Target, a pectinesterase inhibitor domain-containing protein from Ericales: MSLLFLLVFFTLNYHLQADLVADTCKKVDYPDLCLSTLRSNPRSKSADLKGLVHIAFDAALAKSTNTLNQIMLLLKKTNDPIVKKYLTTCASLYGDAVDYIPQAIRFVGSDNLQAKAYGGAALDDALDCEDTFTTGELGKRKSPLTASNNVVKQLVINALEIVNSLG

Starting design, an 88-residue minibinder: EFRIDLSPLRPLVEFFVRRRLRRIKAGDPGFLAPAPFRGEDYFEYFFRRFFFMNRLAFGVDDDDEDEFEKVLRRIFDEVFRELFAEAA

The two are predicted to dock like this:
């Protein structure tokens, strides 16, 4: 086996790994976020598709956890009793999402339908939190969580679409 | 025509319906949107959010999307009716 063949083989393998992240992210609804999410994690350089799903869900979990912390801080600062009740609903929803995302990760590869069910439930929690402020029965309020809810939504959607690539 | 086994779909629908009903029963003030519509309104909301994004995972191609939606709607209507009646 020639040294040139080995060099070409190793070069092609590195190129294919970089293409895996790029190929994966061009298939999802939020490709720029997908690229920044996966490339910011050094594990993505050597990950297969299952590893990329894991990284994507980890980012969604981290953002959901930070959003739950944001909600708890807002609850201390908010004087409007209606906004306070809506934020309490959001805290319950994000508490569930923080539980669901690790369950989605657990089932990746072994039961991708269940992984999608738990990921979809976490997505639903973020969307329900945002909708609470506009459709809540106590009156409409401006959501203080719109940016955070949108990032969680996009991270989870990207992760779910990468699960679709598994097969 | 051969189709993927859809029998796992009912437990997933039960999971999501129970989740939503639990919050309705708890009186979560922001959780009753849309307004108190029939189960059809909850199905359209459910389908848009969850199974629309995951239709490929159920092994349904573009030619079978209408049939998949019909099967999902039937399961959803059965589950929602049973669990909503249980809540009454």
């Amino acid at each position: 086996m020639s040294l040139l063949f080995l060099l070409v083989f190793f070069t092609l393998n590195y190129h294919l790994q970089a293409d895996l992240v790029a190929d994966t992210c061009k298939k999802v609804d939020y490709p720029d976020l997908c690229l920044s999410t996966l490339r910011s994690n050094p594990r993505s350089k050597s990950a297969d598709l299952k590893g990329l799903v894991h990284i994507a869900f980890d980012a969604a979990l981290a953002k959901s956890t930070n959003t739950l912390n944001q909600i708890m801080l807002l609850l201390k600062k908010t004087n409007d009793p209606i906004v306070k009740k809506y934020l309490t609903t959001c805290a319950s929803l994000y508490g569930d999402a923080v539980d669901y995302i690790p369950q989605a990760i657990r089932f990746v590869g072994s039961d991708n339908l269940q992984a999608k069910a738990y990921g979809g439930a976490a997505l639903d929690d973020a969307l329900d939190c945002e909708d609470t402020f506009t459709t809540g029965e106590l009156g409409k309020r401006k959501s203080p969580l719109t940016a955070s809810n949108n990032v969680v939504k996009q991270l989870v959607i990207n992760a779910l679409e990468i699960v679709n690539s598994l097969g | 025509e051969f189709r993927i086994d859809l029998s796992p779909l009912r437990p997933l629908v039960e999971f999501f319906v129970r989740r939503r009903l639990r919050r309705i029963k708890a009186g979560d003030p922001g959780f009753l949107a849309p307004a108190p519509f029939r189960g059809e309104d909850y199905f359209e909301y459910f389908f848009r959010r969850f199974f629309f994004m995951n239709r490929l995972a159920f092994g349904v191609d573009d030619d079978d999307e209408d049939e998949f939606e019909k099967v999902l709607r039937r399961i959803f209507d059965e589950v929602f009716r049973e669990l909503f009646a249980e809540a009454a």

The site lies on the target's helices and includes an acidic group (D96, D124, D125, D128, D131) beside a largely nonpolar stretch (L113, A117, Y118, G120, A121). The binder meets it with its first two helices and the loop between them. All structures and effects described here are computed, and none has been confirmed by experiment. Each step mutates the parent sequence, meaning the best design up to that point.

Judged against the parent sequence, D28→N confers no change in predicted binding. In the binder's loop, D28 rests against target T89, whereas the neutral asparagine only grazes T89 and S92. The starting design remains the parent.

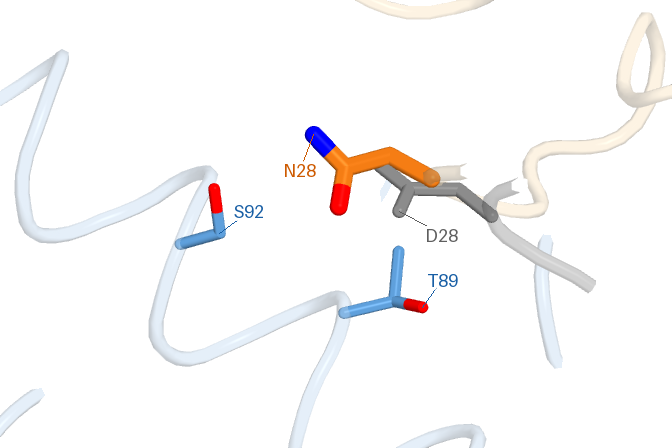
D28→N near target T89 and S92, with the old side chain in gray, the new one in orange and target residues in blue. Throughout, dashed lines are the polar contacts of just the one model drawn; only those that persist from model to model count as bonds in the text.

R22→K/R23→I seems to diminish predicted affinity sharply. Both positions lie in the binder's first helix. R22 hardly reaches the target, but R23 hydrogen-bonds to target S92, lies against L93 and forms a salt bridge with D96. The mutant has no reliable modelled pose and is dropped, and this step cannot separate the two mutations.

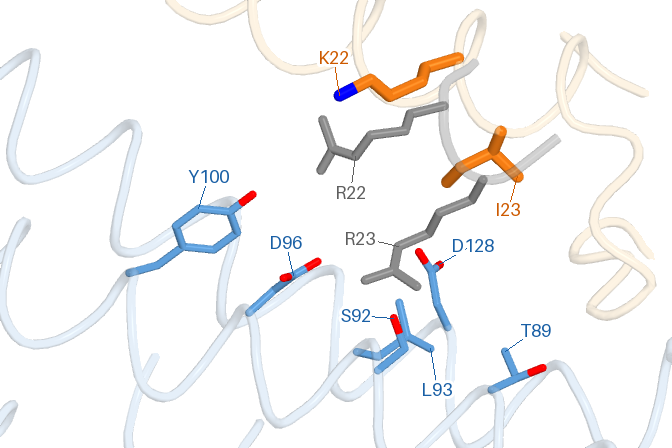
R22→K/R23→I with target T89, S92, L93, D96, Y100 and D128.

With R49→P in the binder's second helix, predicted affinity holds steady. The arginine forms salt bridges with target D124, D128 and D131, while proline keeps only the contact with L127. The contacts do not explain why this loss, and a residue that usually disrupts helices, are tolerated. The parent keeps R49.

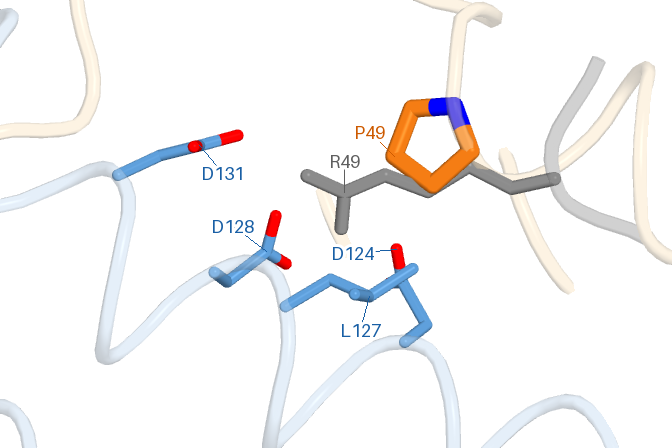
R49→P with target D124, L127, D128 and D131.

Relative to the parent, A57→L confers improved predicted binding. Alanine at this second-helix position touches only target K116. Leucine keeps that contact, adds a backbone hydrogen bond to K116 and reaches L160, so the gain plausibly comes from covering more nonpolar surface. This design becomes the parent.

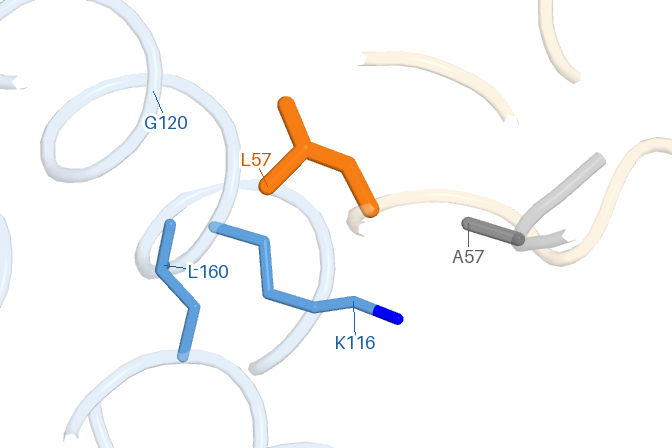
A57→L with target K116, G120 and L160, the old binder laid onto the new pose.

D28→R appears to diminish predicted affinity. In the current parent, D28 hydrogen-bonds to target T89. The arginine bonds to S92 instead, while binder R23 loses a hydrogen bond and its packing with that serine. This disturbance may outweigh the salt bridges gained elsewhere, and the mutation is not kept.

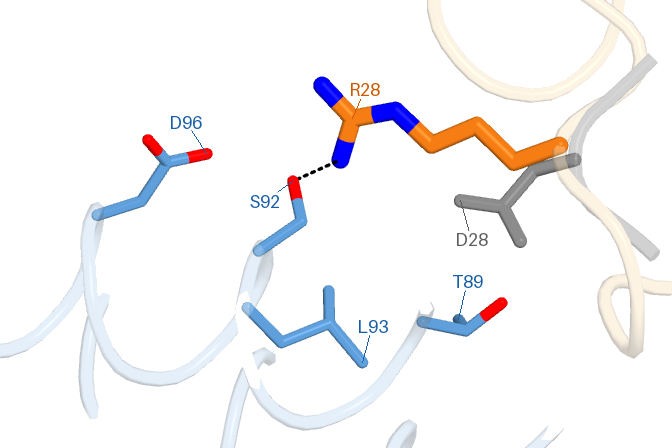
D28→R with target T89, S92, L93 and D96.

When the binder's loop is modified by P29→T, predicted affinity stays level. Proline makes a backbone hydrogen bond with target E137 and touches L138, whereas threonine has no stable contact. These peripheral interactions appear dispensable, and the parent is unchanged.

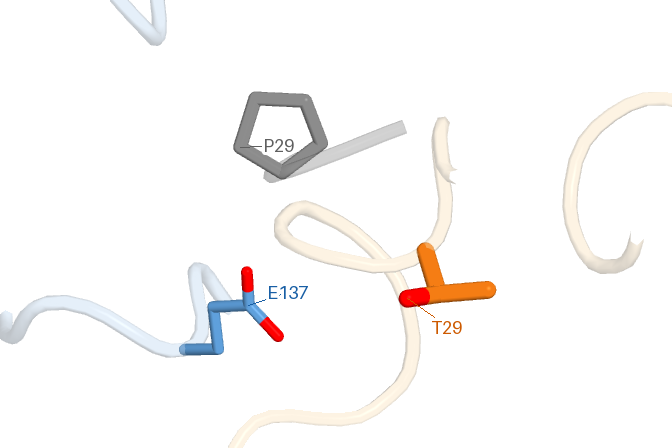
P29→T with target E137, the old binder laid onto the new pose.

Compared with the parent, D28→E confers no change in predicted binding. The longer acid loses the hydrogen bond to target T89, but the backbone of binder P29 leaves E137 and bonds to T89, which may compensate. The parent retains D28.

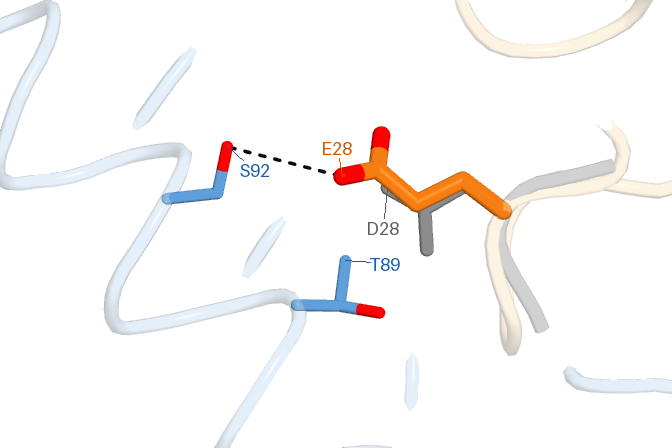
D28→E with target T89 and S92.

R19→F seems to diminish predicted affinity severely. From the first helix, R19 lies against target A121 and forms salt bridges with D124 and D125. An aromatic ring cannot pair with those carboxylates, a likely reason that no reliable pose emerges. The mutant is discarded.

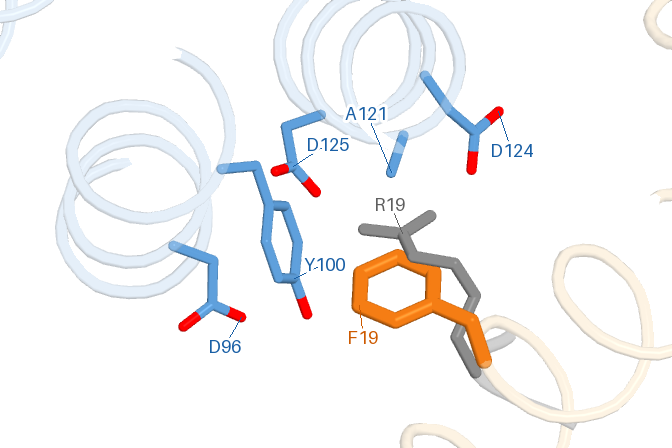
R19→F with target D96, Y100, A121, D124 and D125.

With R19→N, predicted affinity falls. Asparagine hydrogen-bonds to target Y100, but the salt bridges to D124 and D125 and the contact with A121 disappear. A short, neutral polar group is apparently a poor substitute for a long cation here, and R19 stays.

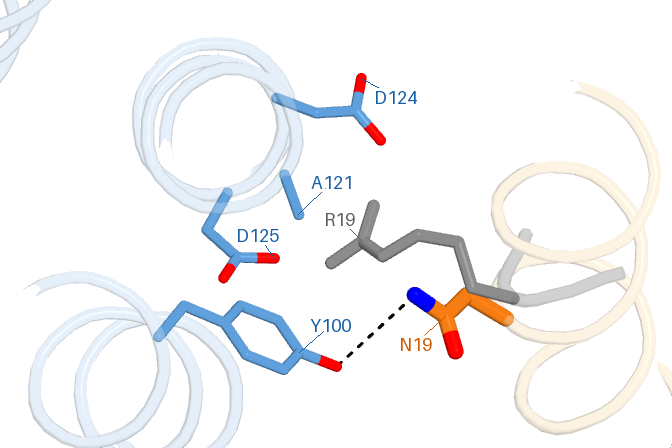
R19→N with target Y100, A121, D124 and D125.

Judged against the parent, which now carries L57, D28→N confers diminished predicted binding. The hydrogen bond moves from target T89 to S92, binder R23 stops packing against S92, and binder P29 leaves E137 and L138. Similar losses were tolerated with glutamate, so the contacts do not fully explain the drop. The mutation, neutral in the starting design, is again set aside.

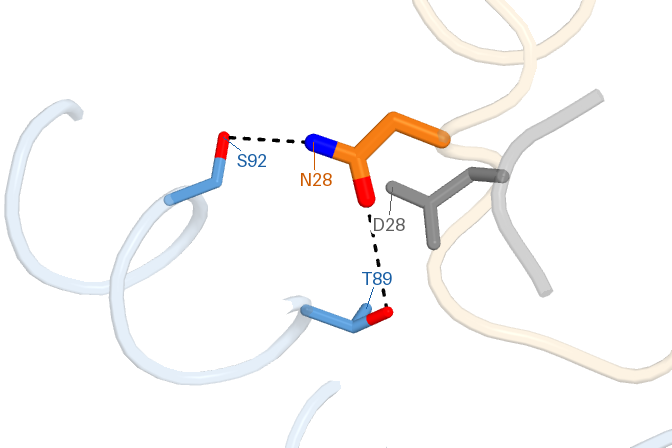
D28→N with target T89 and S92.

R23→I alone seems to diminish predicted affinity greatly. Isoleucine gives up the arginine's contacts with target S92, L93 and D96 and only brushes D128. Binder R22 picks up a salt bridge to D96 without rescuing the design, which is dropped. Losing R23 could therefore suffice to explain the earlier double mutant.

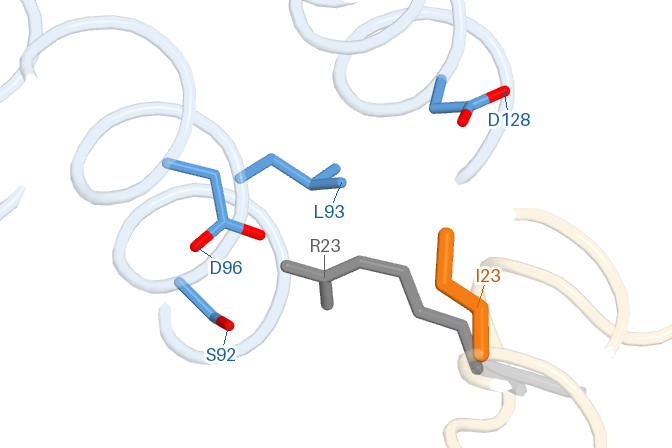
R23→I with target S92, L93, D96 and D128.

When the binder is modified by R19→K, its predicted affinity rises. Lysine preserves the salt bridges to target D124 and D125 and the contact with A121, and also lies against Y100. Elsewhere, binder Y45 packs against target D131, and binder F52 against target I157. Together with the phenylalanine and asparagine results, this suggests that the position needs a positive charge and that the slimmer lysine fits better. This design becomes the parent.

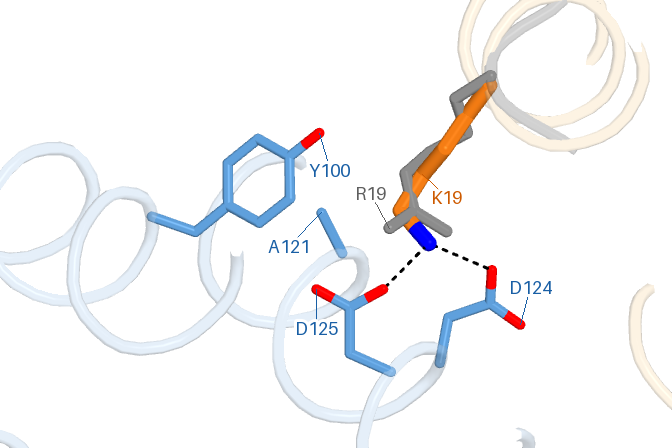
R19→K with target Y100, A121, D124 and D125.

Relative to the parent, F16→K confers greatly diminished predicted binding. In the first helix, F16 covers target G120 and A121, whose minimal side chains leave room for a ring. The new lysine instead pairs with target D124, and binder K19 loses its own bridge to that residue. The mutation thus appears to sacrifice nonpolar packing for a salt bridge the binder already had, and it is not kept.

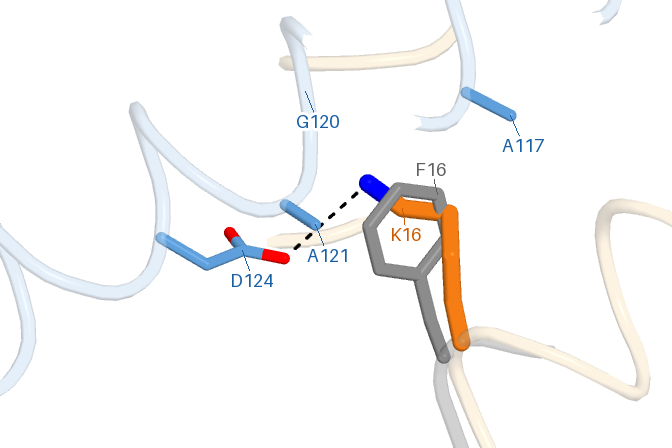
F16→K with target A117, G120, A121 and D124.

L57→F seems to leave predicted affinity intact. Phenylalanine keeps the packing and backbone hydrogen bond with target K116 but exchanges L160 for G120. Either large hydrophobic residue apparently serves, and leucine stays.

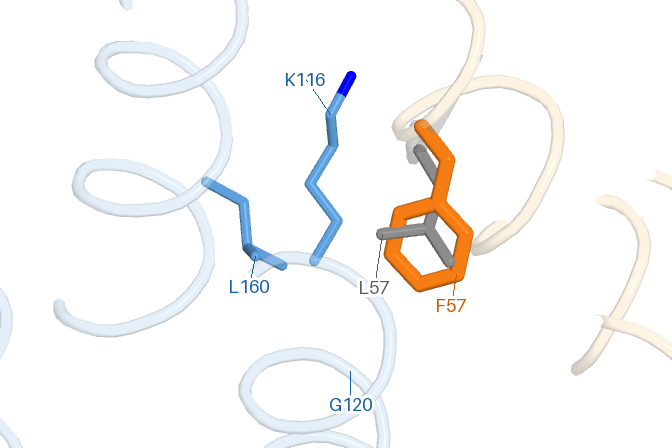
L57→F with target K116, G120 and L160.

With R23→L, predicted affinity falls. Leucine only skims target L93 and D128, and can neither hydrogen-bond to S92 nor pair with D96. Binder F31 also loses contact with L93. As with isoleucine, a nonpolar side chain seems unable to replace this arginine, which is retained.

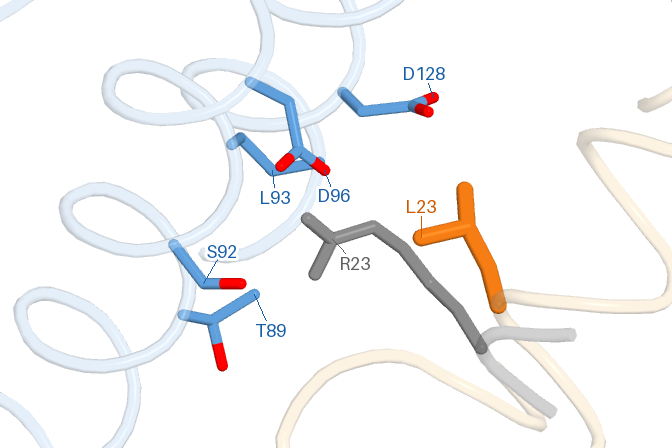
R23→L with target T89, S92, L93, D96 and D128.

Compared with the parent, D28→R/F43→K confers improved predicted binding. D28 now barely reaches target T89, whereas R28 hydrogen-bonds to S92 and forms a salt bridge with D96. Binder R23 loses its bond to the S92 backbone but keeps the one to the side chain. Position 43, in the second helix, makes no stable target contact as either residue. The new salt bridge may help, but D28→R alone was unfavorable in an earlier parent and F43→K is not tested alone, so neither can be given the credit. Both are carried forward.

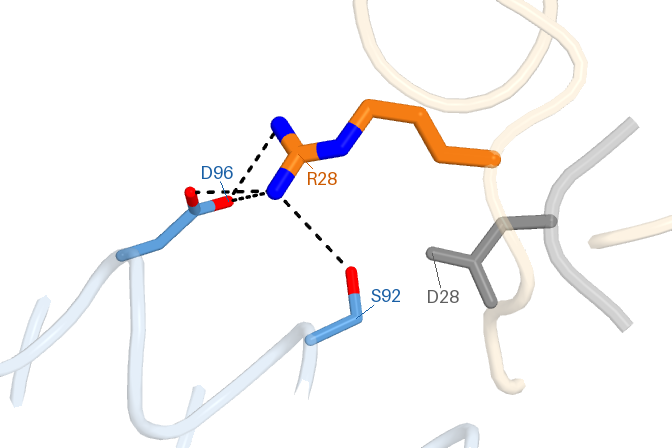
D28→R with target S92 and D96, the old binder laid onto the new pose.

L72→F appears to diminish predicted affinity sharply. Neither side chain at this third-helix position has a stable target contact, yet binder P8 loses target L113, and binder F52 loses L127 and I157, while other packing is gained. The bulkier ring may shift the binder's helices, though the contacts do not establish this. The parent keeps L72.

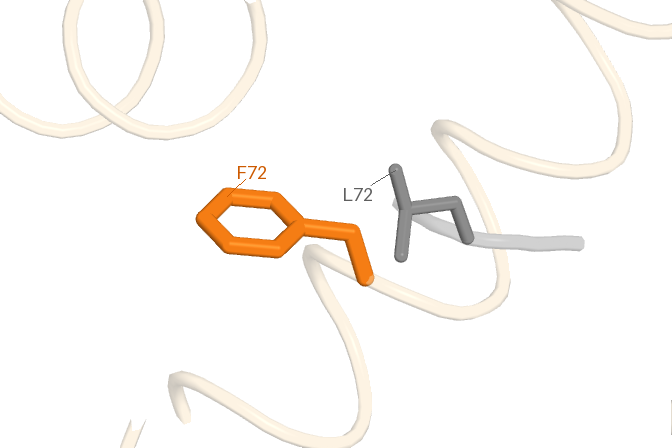
L72→F, the old binder laid onto the new pose, with no target residue close enough to draw.

With P34→L, predicted affinity holds steady. This loop position has no stable target contact before or after, and binder F31 loses its contact with target D128 at no evident cost. The parent is unchanged.

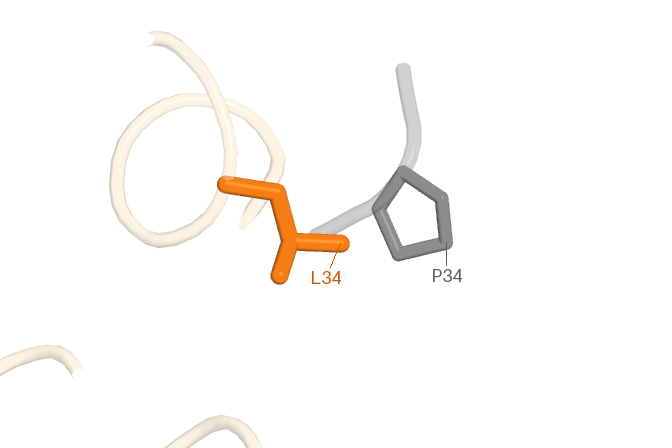
P34→L, the old binder laid onto the new pose, with no target residue close enough to draw.

The best design overall carries R19→K/D28→R/F43→K/A57→L. It has a confidently modelled interface and far better predicted binding than the starting design.

Final sequence: EFRIDLSPLRPLVEFFVRKRLRRIKAGRPGFLAPAPFRGEDYKEYFFRRFFFMNRLLFGVDDDDEDEFEKVLRRIFDEVFRELFAEAA

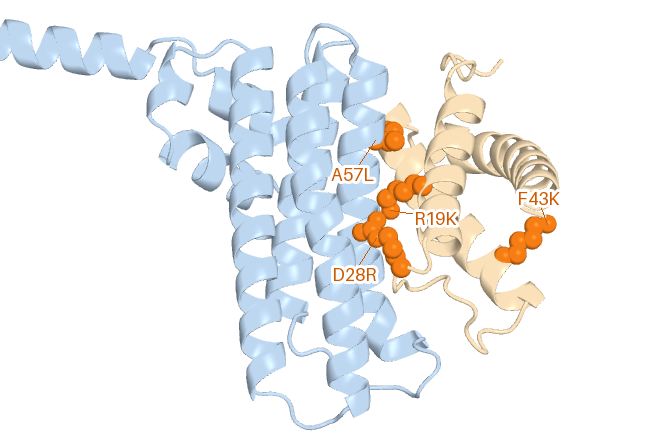
The final complex, with the target in pale blue, the binder in pale orange and side chains that differ from the start as orange spheres.

For this target, the predictions favor long cations at the acidic patch, flanked by hydrophobic packing. Binder position 19 needs a positive charge for target D124 and D125, with lysine preferred, and position 23 favors arginine for target S92 and D96. Binder position 16 favors phenylalanine over lysine against target G120, and position 57 favors a large hydrophobic residue beside target K116. Arginine at binder position 28 is supported only together with K43 in the later parent. Binder positions 29, 34 and 49 tolerate the substitutions tried, even though R49 forms salt bridges. The predictions argue against uncharged residues at 19 or 23, a charge at 16, and phenylalanine at 72, despite that position's lack of target contact.